Client: The target is 50S ribosomal protein L17 from Alphaproteobacteria, possibly just one domain: MKHGLKQRKLNRTSSHRLALLKNLSISLIKHETITTTTEKAKELRPFIEKLVTKAKSDNLSNRKYILSKLFNNKEACQKLFF

My starting antibody Fv is: VH: QVQLVQSGAEVKKPGSSVKVSCKASGGSVSNSIISWVRQAPGQGLEWMGWIFPSFDDINYAQKFQGRVIITADESSNTAYMELNSLKSEDTAVYYCAKTDRITLSIRGKLTPERMDIWGQGTMVTVSS VL: DIVLTQTPLSLPVSLGDQASISCRSSQSLLDDYGDTYLHWYLQKPGQSPKLLIYKVSNRASGVPDRFSGSGSGTDFTLKISRVEAEDLGVYFCSQSVDGSTYTFGAGTKLELK

A model of the two together, with the target as the first chain:
């Protein structure tokens, strides 16, 4: 495991940080790319990779998981499966 | 506020190696993309490669593949470029440059877009 | 590799002139997602390059509005509406379209007549 691969939990407003990641993910799904800071990309990539992996199997459980991670954004969820 | 300070000029013989350092202040080498670009006297700019230490991601220009080694050391906040088997045509100013903005694709590809901050350059002279 | 061809290689000017520098790419610099990865750098004598314009037409922080970039596909132009002494130096175009190969044009030297 490489040093610095896991971000420290500074500024413990976890709901604010999670909201940022969800909004960035929705934008990335909608536009298929996003330009951001290297710090935000470090958090965003593993978050989005989990969603993409779930989307490889289209079933109710995976749709519910993805919706819950994306503020129930149905458009973004639907686009991720295609 | 971010500055890149490079090691001093070097004079080398053909066949030897050089290792140029690039120390960051006001930012983190580990959380940045550091590119290396060289410029032969009176010539243009030539990209050599980049490193993104946080992702263990390294990309070398094909021309330098096998001769260049780009590394980073988090504890000293320093990136390095080592060029082996030096020839007279390797005489150049070597620059490091930092990218603050990156494009991430839905497929996980990272693309550094532009080089925002440049070091002062390191002259490497290879003479017999 | 993507080849960038700059013209002219030398551009003598008087202060106050309008200047125009061309960069032509051997391949389109438009990525699969609609962005065009053409950038401009200025290297003043004895200095490191500095970012001037990114993604065709966006000025970097602190770059005066007398600098403008335009173009699409394979043909790009950097314009300076009124050349000042601080603008003298070598201008390079650069591409980063796929992130795995970066190339630079040969440079255009903006110099006094």
């Amino acid at each position: 495991m490489k040093h610095g691969l896991k971000q420290r939990k500074l500024n413990r407003t976890s709901s604010h940080r999670l909201a940022l990641l969800k909004n960035l993910s929705i934008s990335l799904i909608k536009h298929e790319t996003i330009t951001t800071t290297t710090e935000k990309a470090k958090e965003l990539r593993p978050f989005i990779e989990k969603l993409v992996t779930k989307a490889k199997s289209d079933n109710l459980s995976n749709r519910k998981y993805i919706l819950s991670k994306l503020f129930n954004n149905k458009e973004a969820c639907q686009k991720l499966f295609f | 506020q971010v500055q890149l300070v490079q090691s001093g000029a070097e004079v080398k013989k053909p066949g030897s190696s050089v290792k140029v350092s690039c120390k960051a202040s006001g930012g983190s080498v580990s959380n940045s993309i550091i590119s290396w670009v060289r410029q032969a006297p009176g010539q243009g700019l030539e990209w050599m490669g980049w490193i993104f230490p946080s992702f263990d991601d390294i990309n070398y220009a094909q021309k330098f593949q096998g001769r260049v080694i780009i590394t980073a050391d988090e504890s000293s906040n320093t990136a390095y470029m080592e060029l082996n088997s030096l020839k007279s045509e390797d005489t150049a100013v070597y620059y490091c440059a930092k990218t603050d903005r990156i494009t991430l694709s839905i497929r996980g590809k990272l693309t550094p877009e532009r080089m925002d901050i440049w070091g002062q350059g390191t002259m490497v002279t290879v003479s017999s | 590799d993507i080849v960038l061809t700059q013209t002219p290689l030398s551009l003598p000017v008087s202060l106050g002139d309008q200047a125009s520098i061309s960069c032509r790419s051997s391949q389109s610099l438009l990525d699969d997602y609609g962005d065009t990865y053409l950038h401009w750098y200025l290297q003043k004598p004895g200095q490191s390059p500095k970012l001037l314009i990114y993604k065709v037409s966006n000025r970097a922080s602190g770059v005066p509005d007398r600098f403008s970039g335009s173009g699409s596909g394979t043909d790009f132009t950097l314009k300076i509406s009124r050349v000042e002494a601080e603008d003298l130096g070598v201008y390079f175009c650069s591409q980063s379209v796929d992130g795995s190969t970066y190339t630079f044009g040969a440079g255009t030297k903006l110099e006094l007549k």

Where do they meet?

Consultant: Numbering runs sequentially along each chain; HC and LC mark the antibody's heavy and light chains, and unprefixed residues are the target's. CDR-H3 pairs its backbone with E32, I34, T36 and T38, along a target strand and its flanks. HC L104 and HC I106 rest on a hydrophobic helical surface, while CDR-H2 faces the basic K42 and R45. All structures and binding effects here are computed estimates, untested by experiment.

Client: What does HC F55E do?

Consultant: It is predicted to improve binding and becomes the baseline. The phenylalanine lies against A41, K42 and R45, whereas glutamate forms a salt bridge with R45, plausibly a better match for this positive patch. Hydrogen bonds also appear from HC S54 to K42 and from LC K55 to T35.

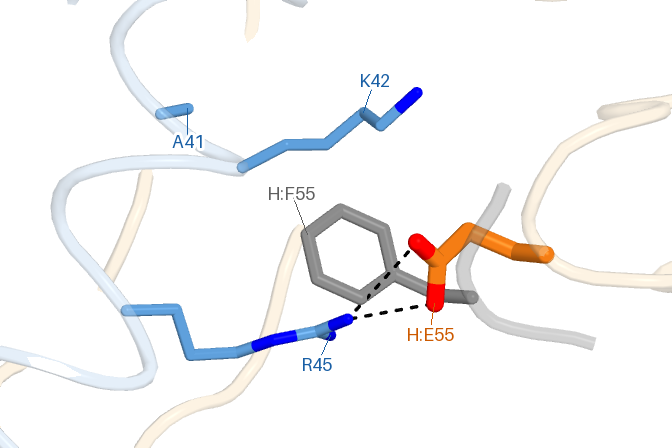
HC F55E beside A41, K42 and R45, with the old side chain gray, the new one orange and target residues blue. Each close-up shows one of several predicted models, with close polar atoms joined by dashes; the description keeps to bonds found in a majority of the models.

Client: And HC L104Q + HC E113L?

Consultant: Predicted binding is sharply reduced, so the baseline stays. HC L104 normally nestles against L28, L44 and R45, and HC E113 hydrogen-bonds to T35. The mutant cannot be placed reliably, so either the polar glutamine or the loss of glutamate could be responsible.

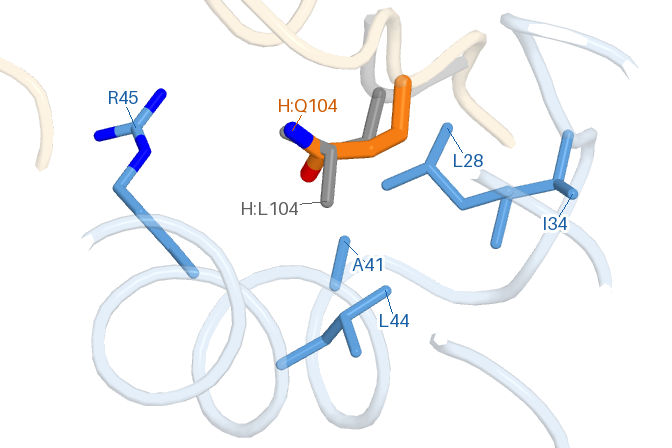
HC L104Q with target L28, I34, A41, L44 and R45.

Client: What about HC S54G + HC R101D + HC S105L?

Consultant: This mutant ranks far lower. In the baseline, HC S54 bonds to K42, HC R101 touches T36, and HC S105 grazes the target. No dependable model of the complex emerges, leaving the cause unresolved.

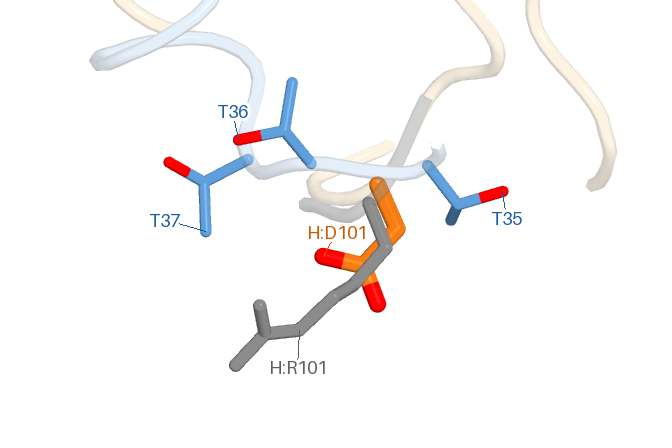
HC R101D with target T35, T36 and T37.

Client: How does HC D100E + HC L110I fare?

Consultant: It is a poorer predicted binder. Isoleucine keeps leucine's contact with R45, but HC E100 only brushes T37 and T38, losing the aspartate's backbone hydrogen bond to T38. The bond from HC S54 to K42 also goes, and a new salt bridge from HC D57 to R45 apparently cannot compensate.

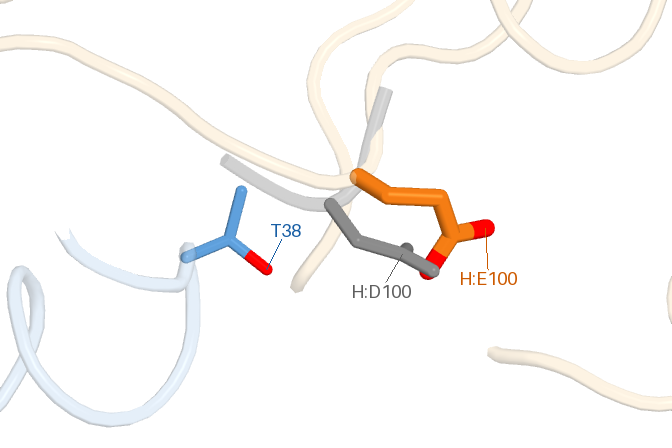
HC D100E with target T38.

Client: What happens with HC I102P?

Consultant: Predicted binding is essentially unchanged, and the baseline stands. Proline keeps the backbone bond to T36 and the contact with T38, exchanging A41 for T37. Lacking an amide hydrogen, it presumably bonds through its carbonyl.

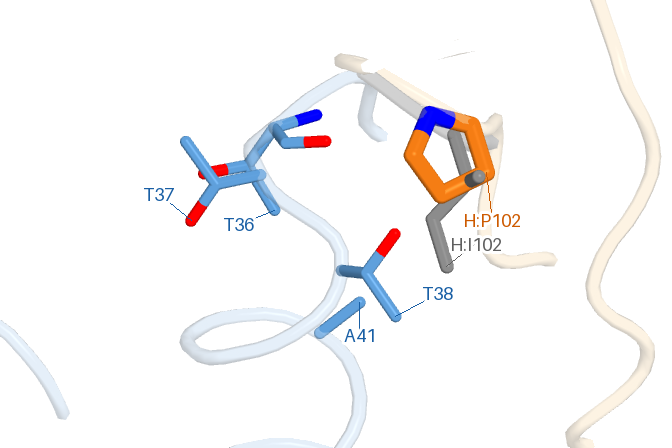
HC I102P with target T36, T37, T38 and A41.

Client: And HC L110I alone?

Consultant: It ranks about level and is not adopted. Either side chain leans on R45. This points to HC D100E as the likely liability in the earlier pair.

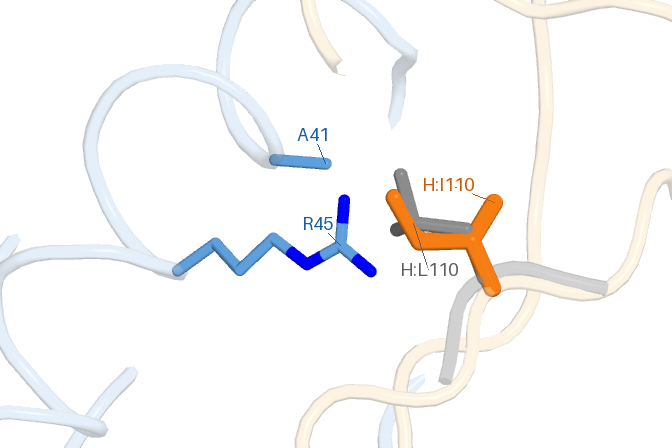
HC L110I with target A41 and R45.

Client: What of HC I102V + HC L110I + LC S96N?

Consultant: The combination is expected to enhance affinity and becomes the baseline. Valine retains the T36 backbone bond and T38 contact but leaves A41, which HC L104 now reaches. HC I110 shifts from R45 to A41 and K42. The smaller valine may let its neighbors settle differently, though no mutation can claim the gain alone. LC position 96 has no lasting target contact with either residue.

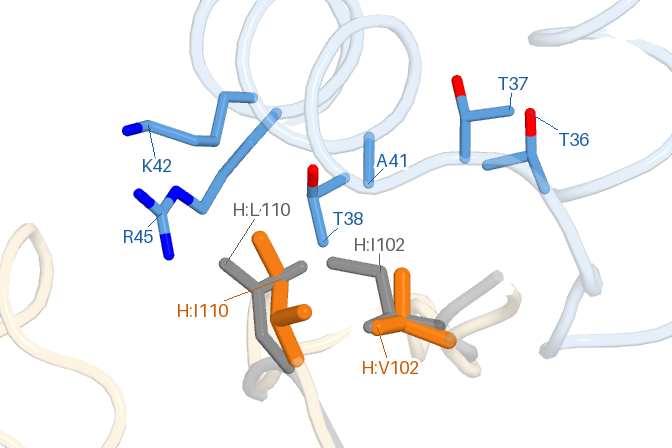
HC I102V + HC L110I with target T36, T37, T38, A41, K42 and R45.

Client: What does HC S54A do?

Consultant: It is predicted to impair binding. Alanine still touches K42 but lacks serine's hydroxyl and loses the hydrogen bond, suggesting that a polar partner for this lysine is useful.

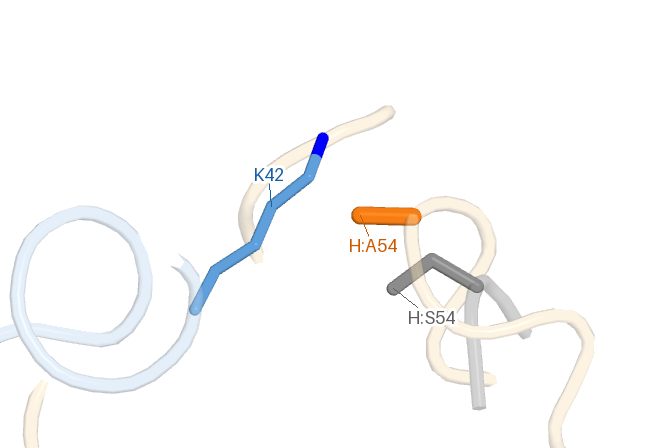
HC S54A with target K42.

Client: How about HC N31R + HC S54R + HC S105E?

Consultant: This ranks lower. HC R31 trades a hydrogen bond to K42 for a salt bridge with E39, and HC E105 rests on T33. HC R54, however, replaces serine's bond with a positive charge near K42, and HC E55 loses its bridge to R45. Repulsion may contribute, but the mutations cannot be separated.

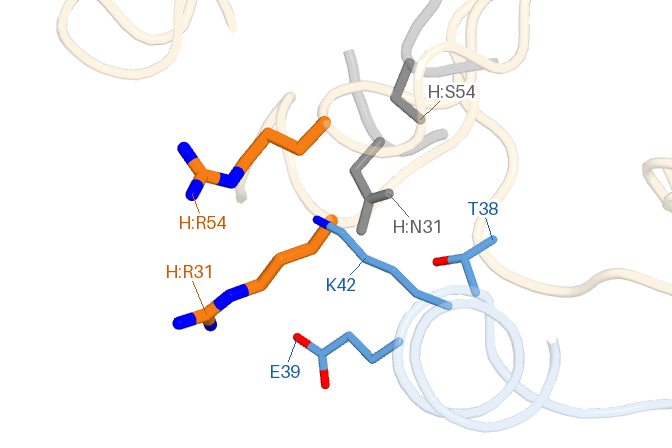
HC N31R + HC S54R with target T38, E39 and K42.

Client: And HC S54K?

Consultant: It is expected to reduce affinity, so serine stays. Lysine lies against K42 without hydrogen-bonding to it. Alanine and arginine also forfeit that bond, making its loss a more consistent explanation than charge alone.

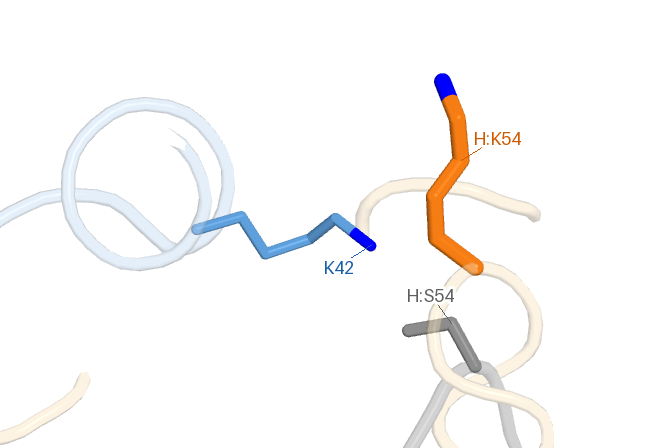
HC S54K with target K42.

Client: What comes of HC L104V + LC Y33L?

Consultant: Predicted binding is reduced. Valine preserves the backbone bond to I34 and touches A41, but no longer reaches L28, L44 or R45. LC L33 keeps T33 while swapping E32 for H31, and HC I106 loses V52. An underfilled hydrophobic patch is a plausible cause, although the LC mutation may share it.

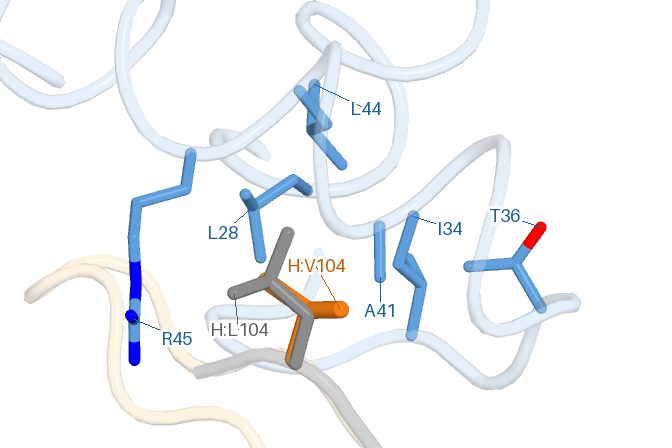
HC L104V with target L28, I34, T36, A41, L44 and R45.

Client: What about HC F52Y + HC D100Q?

Consultant: Expected affinity is much the same, and neither is kept. Tyrosine covers T38 as phenylalanine does. HC position 100 barely meets the target in this baseline, and glutamine does little more. An added salt bridge from HC E55 to K42 brings no evident benefit.

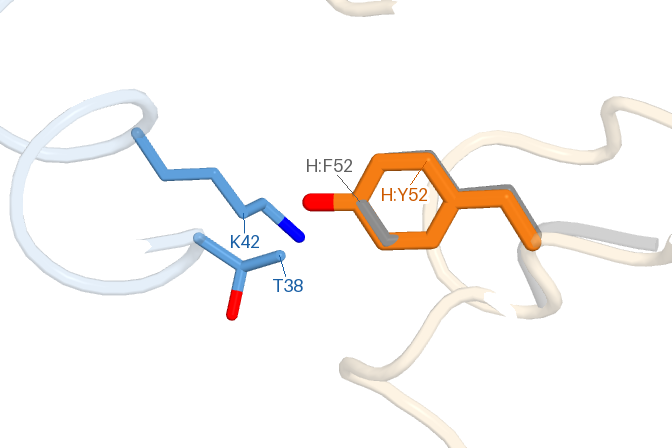
HC F52Y with target T38 and K42.

Client: And HC E55F + HC L104Y?

Consultant: It ranks about equal, leaving the baseline in place. Phenylalanine gives up the R45 salt bridge and returns to lying along A41, K42 and R45. Tyrosine retains the I34 backbone bond and the L28, L44 and R45 contacts, exchanging A41 for I48. The patch seems to accommodate a ring, though opposing effects could be cancelling.

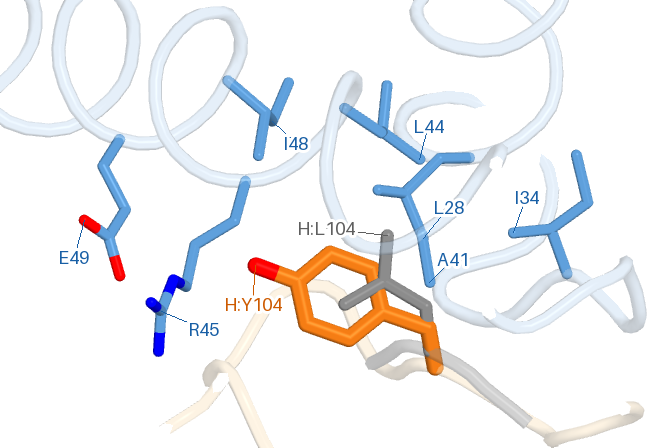
HC L104Y with target L28, I34, A41, L44, R45, I48 and E49.

Client: How does HC R101N + LC D35N compare?

Consultant: It is a better predicted binder and becomes the baseline. HC N101 only skims the target, surrendering arginine's bond to the T35 backbone and its packing on T35 and T36. LC N35 hydrogen-bonds to T33, which aspartate scarcely touches. That bond may help, but neither mutation is assessed alone.

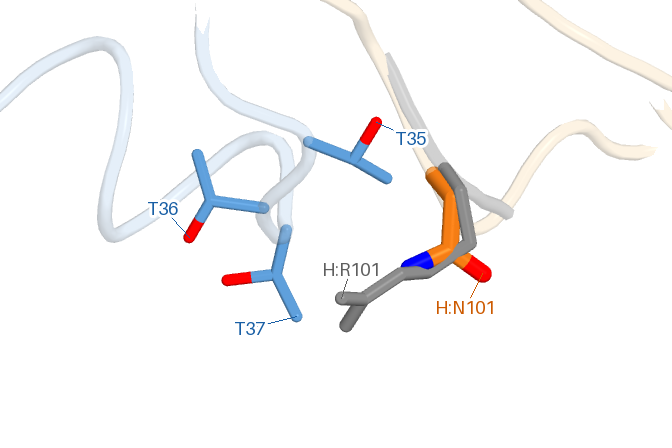
HC R101N with target T35, T36 and T37.

Client: What about HC S54N + HC G108K + HC E113P?

Consultant: Predicted binding is greatly reduced, and none is retained. HC N54 loses the bond to K42, and HC P113 loses both the bond and the packing at T35. Lysine reaches E49, which glycine barely approaches, but forms no salt bridge. The lost bonds or a strained CDR-H3 could explain the drop.

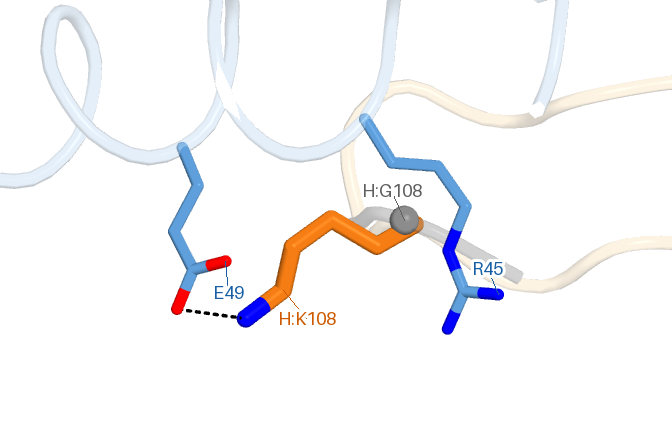
HC G108K with target R45 and E49.

Client: Which design comes out best overall?

Consultant: The one carrying HC F55E + HC R101N + HC I102V + HC L110I + LC D35N + LC S96N. It ranks far higher than the start, with a confidently modelled interface: VH: QVQLVQSGAEVKKPGSSVKVSCKASGGSVSNSIISWVRQAPGQGLEWMGWIFPSEDDINYAQKFQGRVIITADESSNTAYMELNSLKSEDTAVYYCAKTDNVTLSIRGKITPERMDIWGQGTMVTVSS VL: DIVLTQTPLSLPVSLGDQASISCRSSQSLLDDYGNTYLHWYLQKPGQSPKLLIYKVSNRASGVPDRFSGSGSGTDFTLKISRVEAEDLGVYFCSQNVDGSTYTFGAGTKLELK

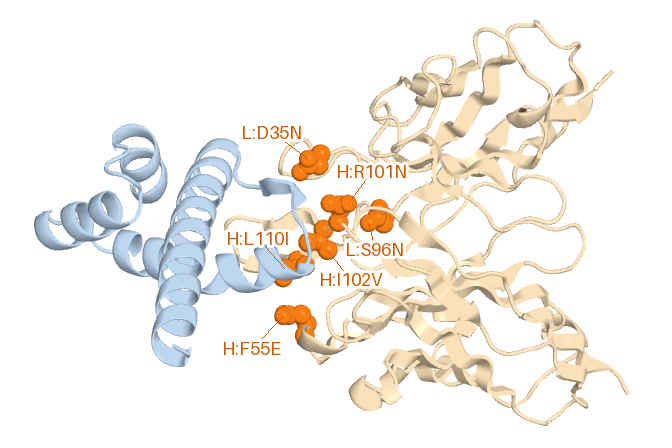
The whole final complex, with the target pale blue, the antibody pale orange and side chains that differ from the start as orange spheres.

Client: So what does this target want from a binder?

Consultant: The predictions favor a CDR-H3 whose backbone pairs with E32, I34 and T36 through HC positions 106, 104 and 102. They favor a compact nonpolar residue at HC 102 and a sizeable hydrophobic one at HC 104, against L28 and L44. HC I106, never varied, covers L28, I29, I48 and V52.

Around that core, they favor glutamate at HC 55 for R45 and serine at HC 54 for K42. The best design also meets T35 with HC E113 and LC K55, and T33 with LC N35.

Avoid alanine or positive charge at HC 54. On evidence from combined mutations only, be wary of glutamate at HC 100, a small or polar residue at HC 104, and replacing HC E113.